# Reshaping a minibinder against a bacterial tyrosine phosphatase

The starting design is an 83-residue helical minibinder, and its target is a protein-tyrosine-phosphatase from Alphaproteobacteria. Every structure and binding effect described here is a computational prediction rather than a measurement.

Target sequence: MAIGILFVCTGNICRSPTAAGVFRAMAAKAGMEQEFVVDSAGTFDGHVGQPASFLAIETARLRGYDITGHRAKLLTIELLKRFDLPVAMDRTHLAALRWMAPRDRQDLPTLLMQFAPQLGVDEVPDPFGGSSRDYDQAMDLVEAGCKALLDGFRSEFKAARSG

Starting binder: MKNVLELMLRLVNGETISDEEAYNLLSAFLGEVLSEEEIREDVEDYEIIAKQPRSVRRFVARAFFENYPELKDAYEELRKEKQ

Predicted starting complex, target first:
């Protein structure tokens, strides 16, 4: 049974497709690719159908991640229901996810960076419209958050096999 | 019910409201389903969403009414009255 992880940002062309690509690659490297279904979506429909931004693709490529196949899509309630863990890049995405989720269920959307609280950073800044340095800074945080998220699952899988 | 429709219209219009007013409006509608702490998170979320571009605010309102489709027609009528 695969665990559904849905990364969410505004346009679905920078932060969330990068997070999805990074997490997939880390899971594959850890031999856990089949344990997860990973996708991303946005709260803004203006980029639907577009690939990730050029700088997001370039930043990812230089670090060994391939997100060229990504096409932006709008977050919907139906999409949200198909995933177990919605992961927000910043507070605006978290707020949207919490208002969107069914109120009578215990869905707990969370911030990516809350999986790595020792870093003292709650949000992945929006690199859109910025330089390649802004994209590198966002990527550093995405990598740290995705690694922490994956490490949490690795610990749980080890505990389950030992029991 | 009319109070939550007004709240959603104000949200789409990007209107700020006091924490006390937001809490009262949300708890009147959601108080049977959500804890006091959860409603206060919604109050914080309202302010965050209200500061976003109109397209994001409209997206959140649309998602709300997908969860409460019985309110959608009344909301659209209220929108027309407020034009």
């Amino acid at each position: 049974m695969a665990i559904g992880i849905l990364f969410v940002c505004t346009g679905n062309i920078c932060r969330s497709p990068t997070a999805a690509g990074v997490f997939r690659a880390m899971a594959a490297k850890a031999g856990m690719e089949q344990e997860f279904v990973v996708d991303s979506a946005g709260t803004f429909d203006g980029h639907v159908g577009q690939p990730a931004s050029f700088l997001a693709i370039e930043t990812a490529r230089l670090r060994g991640y391939d997100i060229t196949g990504h096409r932006a899509k709008l977050l919907t309630i139906e999409l949200l229901k198909r995933f177990d863990l919605p992961v927000a890049m910043d507070r605006t995405h978290l707020a949207a996810l919490r208002w969107m989720a069914p109120r009578d269920r215990q869905d707990l959307p969370t911030l990516l960076m809350q999986f790595a609280p020792q870093l003292g950073v709650d949000e992945v800044p929006d690199p859109f419209g910025g330089s390649s340095r802004d994209y590198d800074q966002a990527m550093d945080l995405v990598e740290a958050g995705c690694k922490a998220l994956l490490d949490g699952f690795r610990s749980e899988f080890k505990a389950a096999r030992s029991g | 019910m009319k109070n939550v429709l007004e709240l959603m219209l104000r949200l789409v219009n990007g209107e700020t409201i006091s924490d006390e007013e937001a809490y009262n409006l949300l708890s009147a509608f959601l108080g049977e389903v959500l804890s006091e702490e959860e409603i206060r998170e919604d109050v914080e979320d309202y302010e965050i969403i209200a500061k976003q571009p109109r397209s994001v605010r409209r997206f959140v309102a649309r998602a709300f009414f997908e969860n409460y489709p019985e309110l959608k027609d009344a909301y659209e009528e209220l929108r027309k009255e407020k034009q």

The binder gathers Met8, Leu26, Asp42, Asp45, Tyr46, Ile49 and Val60 around the target's Trp99. Its third helix runs along the target helix bearing Arg91, Thr92, Ala95 and Arg98, while its fourth covers Thr43, Phe44, Leu74, Leu75, Ile77 and Met100. Each mutant is made from, and compared with, the best design so far. Substituted residues are always the binder's.

## Mutant 1

Leucine 30 to valine is paired with glutamate 66 to arginine. Leu30, in helix 2, only grazes the target's Arg103, and Glu66, in helix 4, rests against its Ile77.

The mutant scores below the starting design. It has no reliable pose, so the contacts cannot show which substitution is responsible.

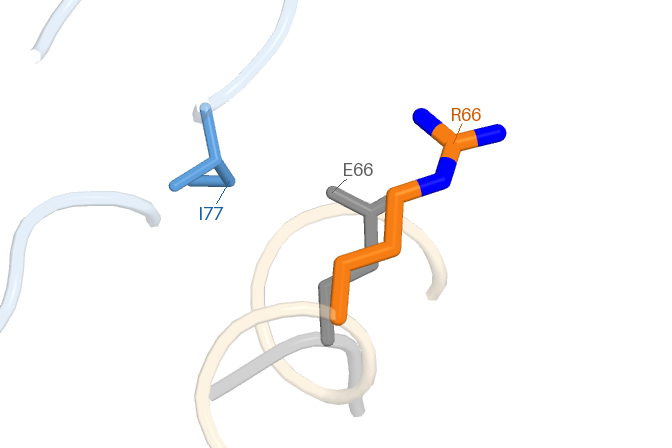
Glutamate 66 to arginine beside the target's Ile77, with the old side chain gray, the new one orange and target residues blue. Dashes in these pictures mark polar contacts in a single prediction; the text counts only contacts that most of the models share.

## Mutant 2

Two loop residues change: valine 33 to glutamine and tyrosine 68 to lysine. Val33 lies against the target's Arg103, which Tyr68 just brushes.

The result is a predicted loss, and the binder's placement is uncertain. A lysine near Arg103 could be repelled, but that is a guess.

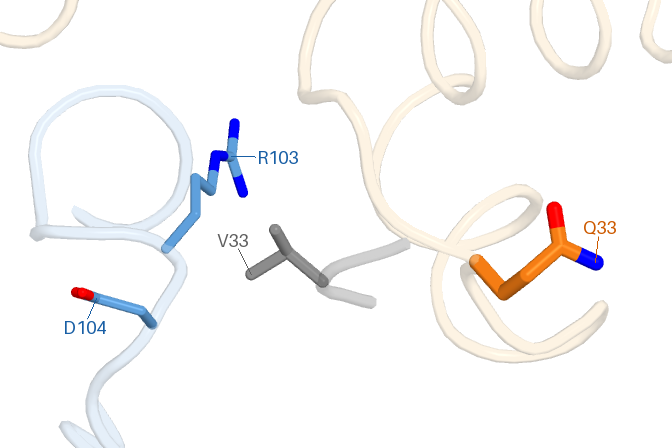
Valine 33 to glutamine near the target's Arg103 and Asp104, with the mutant laid onto the earlier design's pose.

## Mutant 3

The substitution is phenylalanine 59 to tryptophan, in helix 4. Phe59 sits on a largely nonpolar target patch made of Thr43, Leu74, Leu75 and Met100.

Predicted binding is essentially unchanged, and the starting design stays. Trp59 keeps those neighbors and also reaches Ala96, suggesting that the patch accepts a bigger ring without rewarding it.

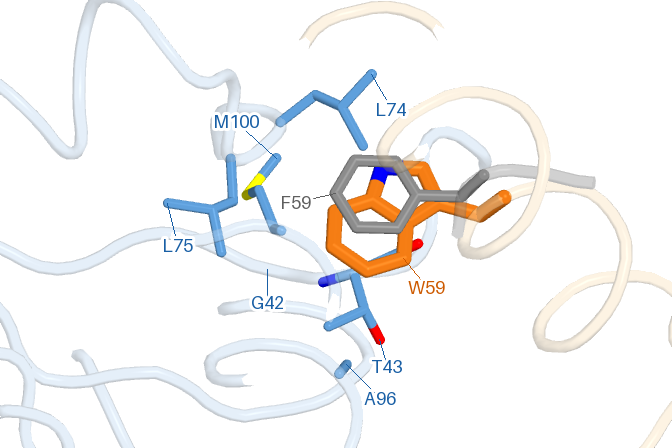
Phenylalanine 59 to tryptophan among the target's Thr43, Leu74, Leu75, Ala96 and Met100.

## Mutant 4

This combines leucine 11 to glutamate with aspartate 42 to tryptophan. Leu11, in helix 1, lightly touches the target's Trp99. Asp42, in helix 3, packs against Trp99, hydrogen-bonds to it through the binder backbone, and forms a salt bridge with Arg103.

The pair is predicted to diminish binding, and no trustworthy pose emerges. Either a charge near the target's indole ring or a bulky ring at 42 could be the cause.

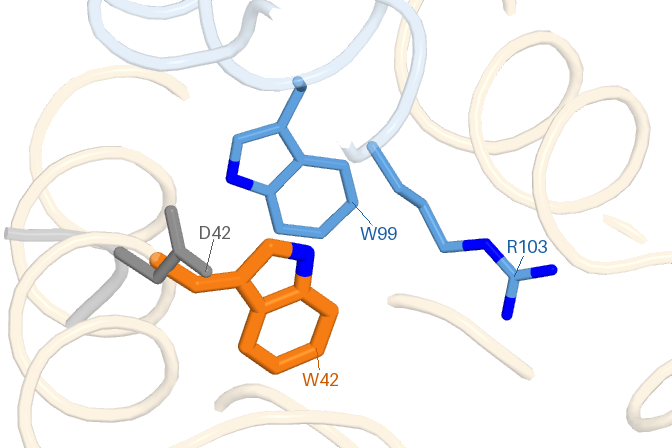
Aspartate 42 to tryptophan beside the target's Trp99 and Arg103.

## Mutant 5

Helix 4 receives phenylalanine 59 to leucine and arginine 62 to glutamate. Phe59 covers the target's Thr43, Leu74, Leu75 and Met100, while Arg62 hardly reaches Leu74.

The modelled interface improves greatly, making this the best design so far. Leu59 keeps the same partners, and Glu62 has no stable contact. The binder's Ile49 now meets the target's Ala96, and its Val56 meets Thr43. A smaller side chain may let the helix settle closer, and the charge reversal may suit this arginine-rich face, but neither substitution is tested alone.

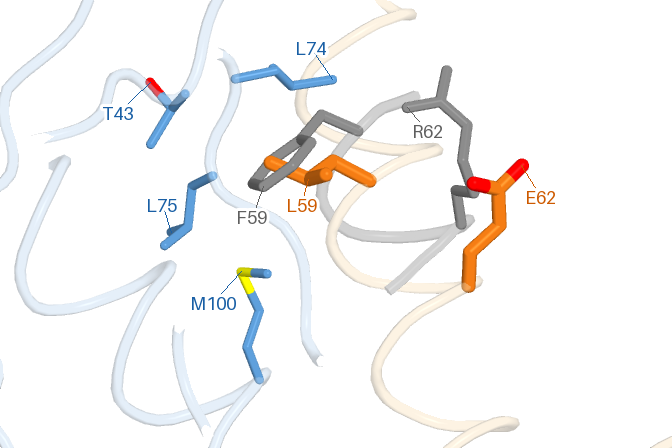
Phenylalanine 59 to leucine and arginine 62 to glutamate, with the target's Thr43, Leu74, Leu75 and Met100.

## Mutant 6

Here the change is tyrosine 68 to methionine, at a loop position that skims the target's Arg103.

It scores below mutant 5. Met68 makes no lasting target contact. The tyrosine ring may help near the arginine or support the binder's loop, although so faint a contact explains little.

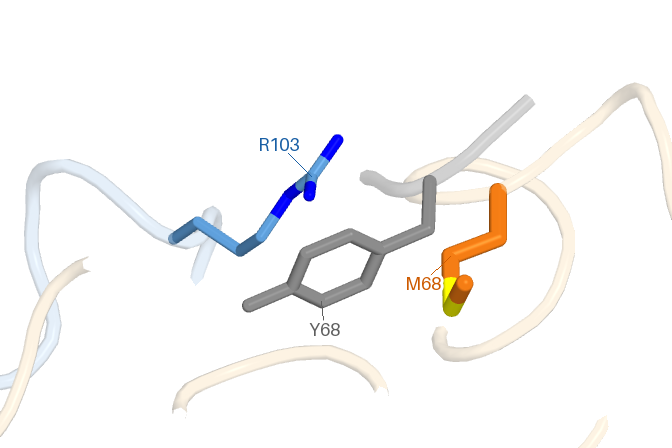
Tyrosine 68 to methionine near the target's Arg103.

## Mutant 7

Leucine 34 to valine comes with glutamine 52 to histidine, both in loops. Leu34 currently has no persistent target contact, and Gln52 leans on the target's Thr92.

A large predicted loss follows. Val34 grazes Arg103 and His52 still lies against Thr92, so the contacts do not account for the drop.

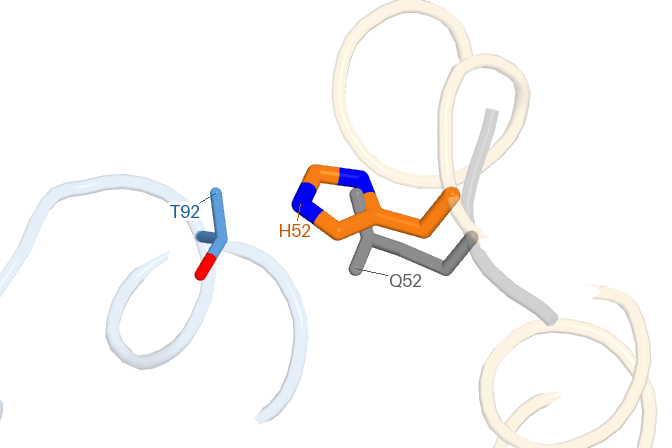
Glutamine 52 to histidine beside the target's Thr92.

## Mutant 8

Aspartate 42 to lysine reverses a charge in helix 3. Asp42 has a salt bridge with the target's Arg103 and uses its backbone to hydrogen-bond to Trp99.

This is predicted to boost binding, and it becomes the best design so far. Lys42 keeps the backbone bond, packs along Trp99, and hydrogen-bonds to Gln106 and the backbone of Arg98. The binder's Leu11 also gains contact with Trp99.

Lysine's long carbon chain can lie against the ring while its amine reaches polar partners. That apparently outweighs losing the Arg103 bridge, along with the binder's Asp45 and Ile48 contacts to Arg91 and its Ile49 contact to Ala96.

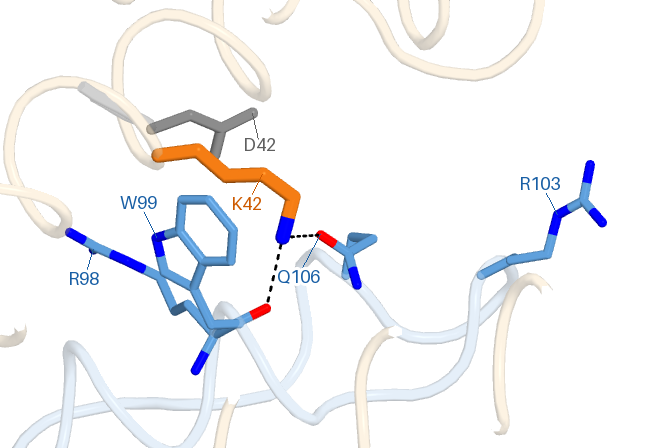
Aspartate 42 to lysine with the target's Arg98, Trp99, Arg103 and Gln106.

## Mutant 9

Next is asparagine 67 to phenylalanine, in helix 4. Asn67 hydrogen-bonds to the target backbone at Met100 and Ala101 and touches Pro102.

The modelled interface deteriorates relative to mutant 8. Phe67 packs against Ile77, Met100, Ala101 and Pro102, but its ring cannot replace the hydrogen bonds. Elsewhere, some contacts form while the binder's Leu11, Leu34 and Val60 each lose one. The exposed target backbone probably favors a well-placed amide over extra nonpolar surface.

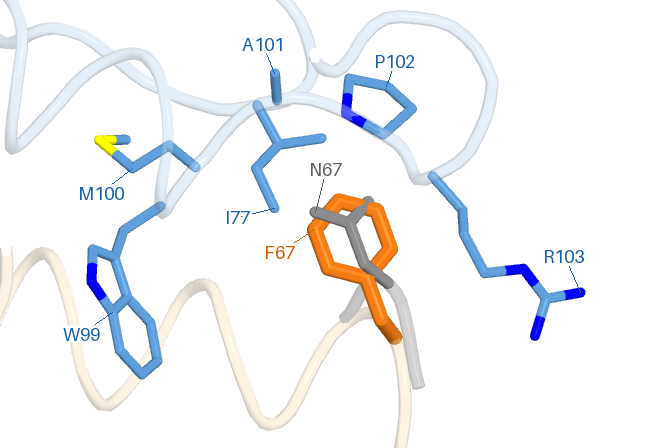
Asparagine 67 to phenylalanine near the target's Ile77, Met100, Ala101 and Pro102.

## Mutant 10

Tyrosine 46 to valine accompanies asparagine 67 to serine. Tyr46, in helix 3, lies against the target's Trp99, and Asn67 bonds to the backbone of Met100 and Ala101.

The mutant scores far below the best design so far. Val46 still touches Trp99, though the binder's Leu11 no longer does. Ser67 contacts Pro102 and shifts its hydrogen bonding to Arg103. Thinner coverage of Trp99 and serine's shorter reach are both plausible causes.

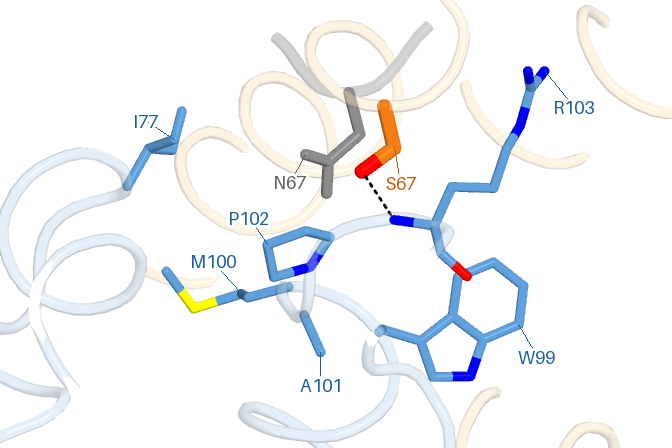
Asparagine 67 to serine beside the target's Met100, Ala101, Pro102 and Arg103.

## Mutant 11

The loop takes valine 33 to tryptophan. At this stage Val33 makes only glancing contact with the target's Arg103.

There is no appreciable predicted change, so mutant 8 is kept. Trp33 does pack against Arg103, but covering a flexible surface arginine seems to add little.

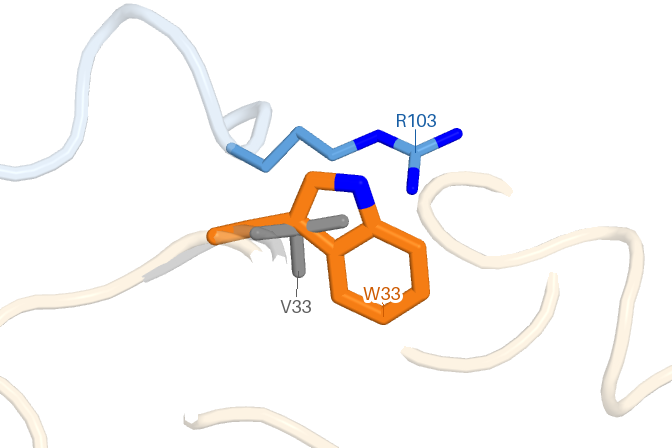
Valine 33 to tryptophan next to the target's Arg103.

## Mutant 12

Lysine 42 to tyrosine is combined with glutamine 52 to alanine. Lys42 lies along the target's Trp99 and hydrogen-bonds with Arg98, Trp99 and Gln106. Gln52 rests on Thr92.

Together they are predicted to diminish binding sharply. Tyr42 retains the Trp99 packing and the bond to Arg98's backbone, but loses the bonds to Trp99 and Gln106. Ala52 scarcely reaches Thr92, and the binder's Leu34, Glu41 and Val56 also lose contacts. Both sites appear to fit less well, so the cost cannot be assigned to one.

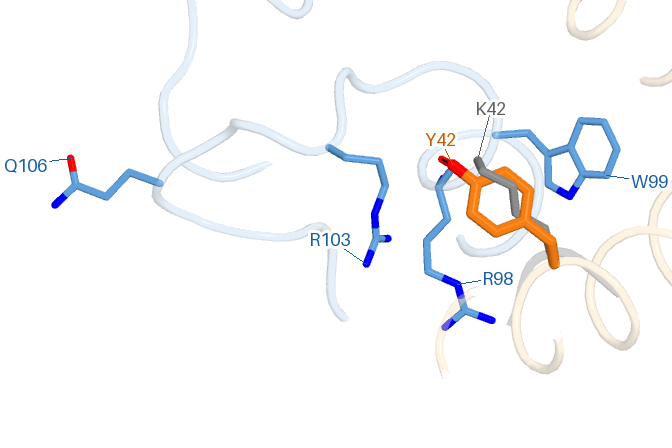
Lysine 42 to tyrosine with the target's Arg98, Trp99, Arg103 and Gln106.

## Mutant 13

The substitutions are lysine 42 to tryptophan and valine 60 to methionine. Lys42 links the target's Arg98, Trp99 and Gln106, while Val60, in helix 4, nestles against Ala96, Trp99 and Met100.

The modelled interface deteriorates markedly. Trp42 touches Trp99 but makes none of lysine's hydrogen bonds. Met60 keeps valine's neighbors and adds a backbone hydrogen bond to Trp99, while the binder's Leu26 loses contact with that residue. The missing bonds at 42 may be the cause, or the larger side chains may crowd the site.

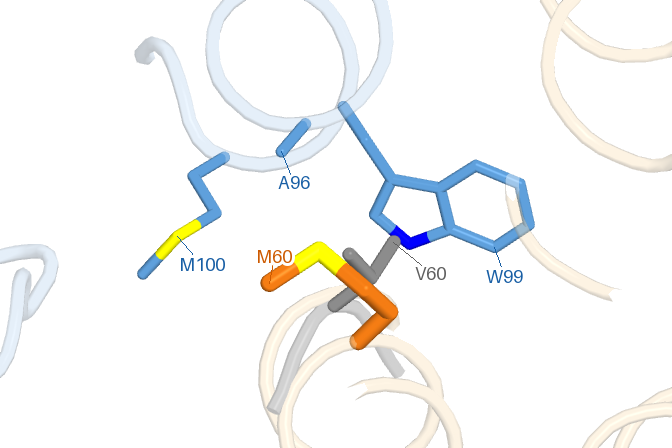
Valine 60 to methionine against the target's Ala96, Trp99 and Met100.

## Mutant 14

Methionine 1 to serine, at the N-terminus, joins glutamate 47 to leucine, in helix 3. Neither original residue has a sustained target contact.

This pair gives a predicted gain and becomes the best design so far. The new residues also stay clear of the target. However, the binder's Glu44 and Asp45 gain salt bridges with Arg91, and Ile49 returns to Ala96. The Leu11 contact with Trp99, the Leu34 contact with Gln106 and the Lys42 bond to Arg98 disappear.

The effect is presumably indirect. Leucine might stabilize or reposition helix 3, though its contribution cannot be separated from serine's.

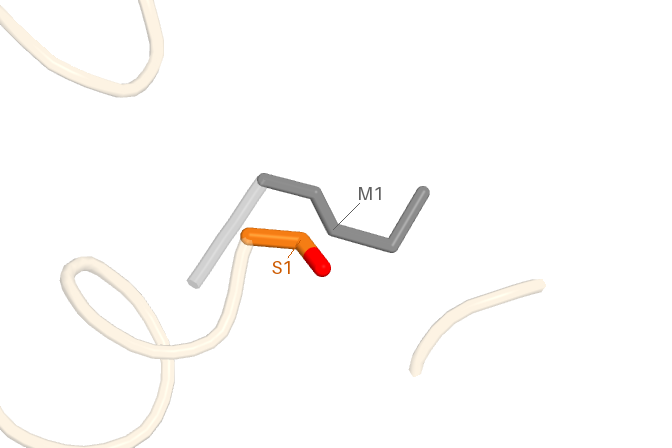
Methionine 1 to serine, with no target residue close enough to be drawn.

## Mutant 15

Glutamate 66 to isoleucine alters the helix 4 residue resting on the target's Ile77.

It scores about level with mutant 14, which is retained. Ile66 touches the same residue. Glutamate's carbon chain may already supply what packing this edge can use.

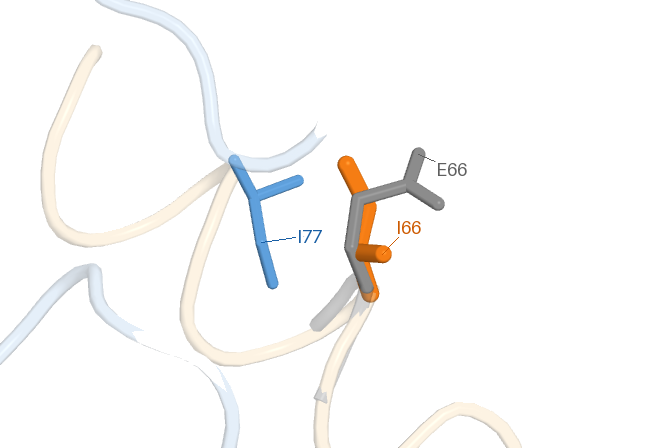
Glutamate 66 to isoleucine beside the target's Ile77.

## Mutant 16

Helix 3 takes lysine 42 to leucine and tyrosine 46 to arginine. Both original residues lie against the target's Trp99, and Lys42 also hydrogen-bonds with Trp99 and Gln106.

The predicted loss is large. Leu42 packs against Arg98 and Trp99 and keeps the backbone bond, but cannot hydrogen-bond to Gln106. Arg46 still touches Trp99. The salt bridges to Arg91 vanish, as does the binder's Ile49 contact with Ala96, which suggests that helix 3 sits less well. Either substitution could be responsible.

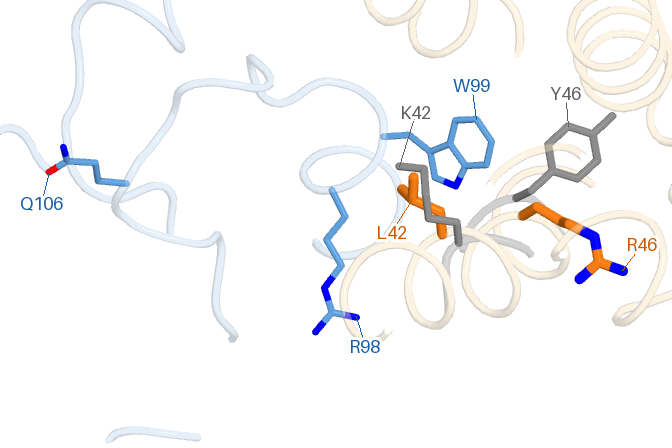
Lysine 42 to leucine and tyrosine 46 to arginine, with the target's Arg98, Trp99 and Gln106.

## Mutant 17

Glutamate 41 to phenylalanine is made with isoleucine 49 to tyrosine, both in helix 3. Glu41 brushes the target's Arg98, and Ile49 fits against Ala95, Ala96 and Trp99.

The mutant scores far below mutant 14. Phe41 finds no stable partner. Tyr49 packs against Thr92, Ala95 and Ala96 and hydrogen-bonds to the backbone of Thr92 and Ala96, but leaves Trp99. The binder also loses Lys42's backbone bond to Trp99 and Asp45's bridge to Arg91. Tyrosine may be too long for this shallow surface, although Phe41 could contribute.

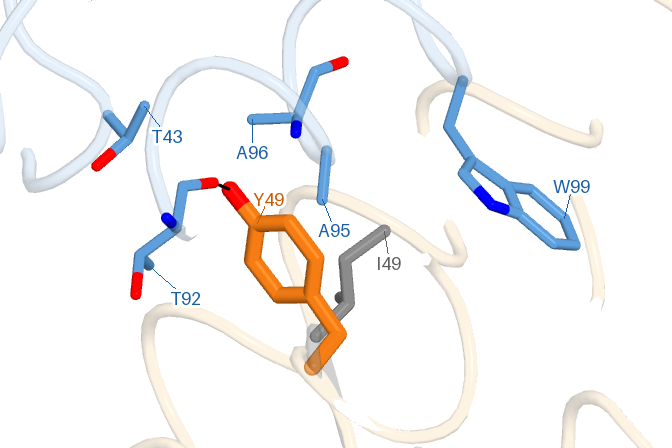
Isoleucine 49 to tyrosine near the target's Thr92, Ala95, Ala96 and Trp99.

## The final design

Mutant 14 is the best overall, scoring far above the start with a confidently predicted interface. It carries methionine 1 to serine, aspartate 42 to lysine, glutamate 47 to leucine, phenylalanine 59 to leucine and arginine 62 to glutamate.

Final binder: SKNVLELMLRLVNGETISDEEAYNLLSAFLGEVLSEEEIREKVEDYLIIAKQPRSVRRLVAEAFFENYPELKDAYEELRKEKQ

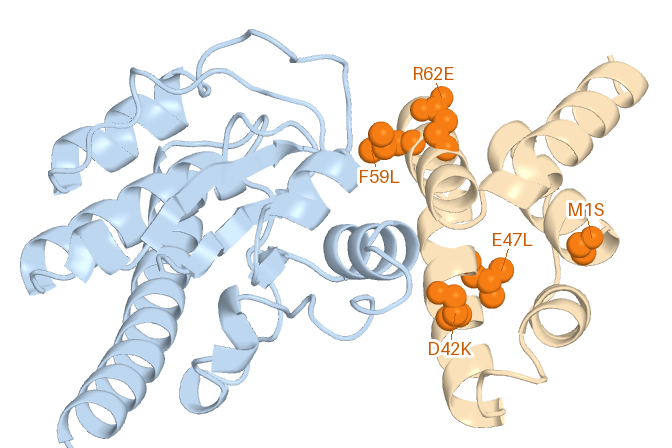
The final complex, with the target pale blue, the binder pale orange and the side chains that differ from the start as orange spheres.

## What this target wants from a binder

The predictions favor enclosing the target's Trp99 in nonpolar surface, supplied here by the binder's Met8, Leu26, Tyr46, Ile49, Val60 and Phe64. They also favor compact aliphatic side chains at 49, 59 and 60, facing the target's Ala95, Ala96, Leu74 and Met100, though that evidence comes from paired substitutions.

Polar residues hold the rim. Lysine at binder position 42, lying along Trp99 and reaching Gln106, is the only substitution that gives a predicted gain when tested alone. The models also favor Asn67 against the target backbone just beyond Met100, Tyr68 beside Arg103, Gln52 on Thr92, and acidic residues at 44 and 45 facing Arg91 and Arg98.

The predictions argue against trading hydrogen bonds for bulk at 42 or 67, and every mutant that replaces Tyr46 scores far lower, though always with a second change. Larger rings at 33 or 59, or a hydrophobic residue at 66, bring no predicted benefit.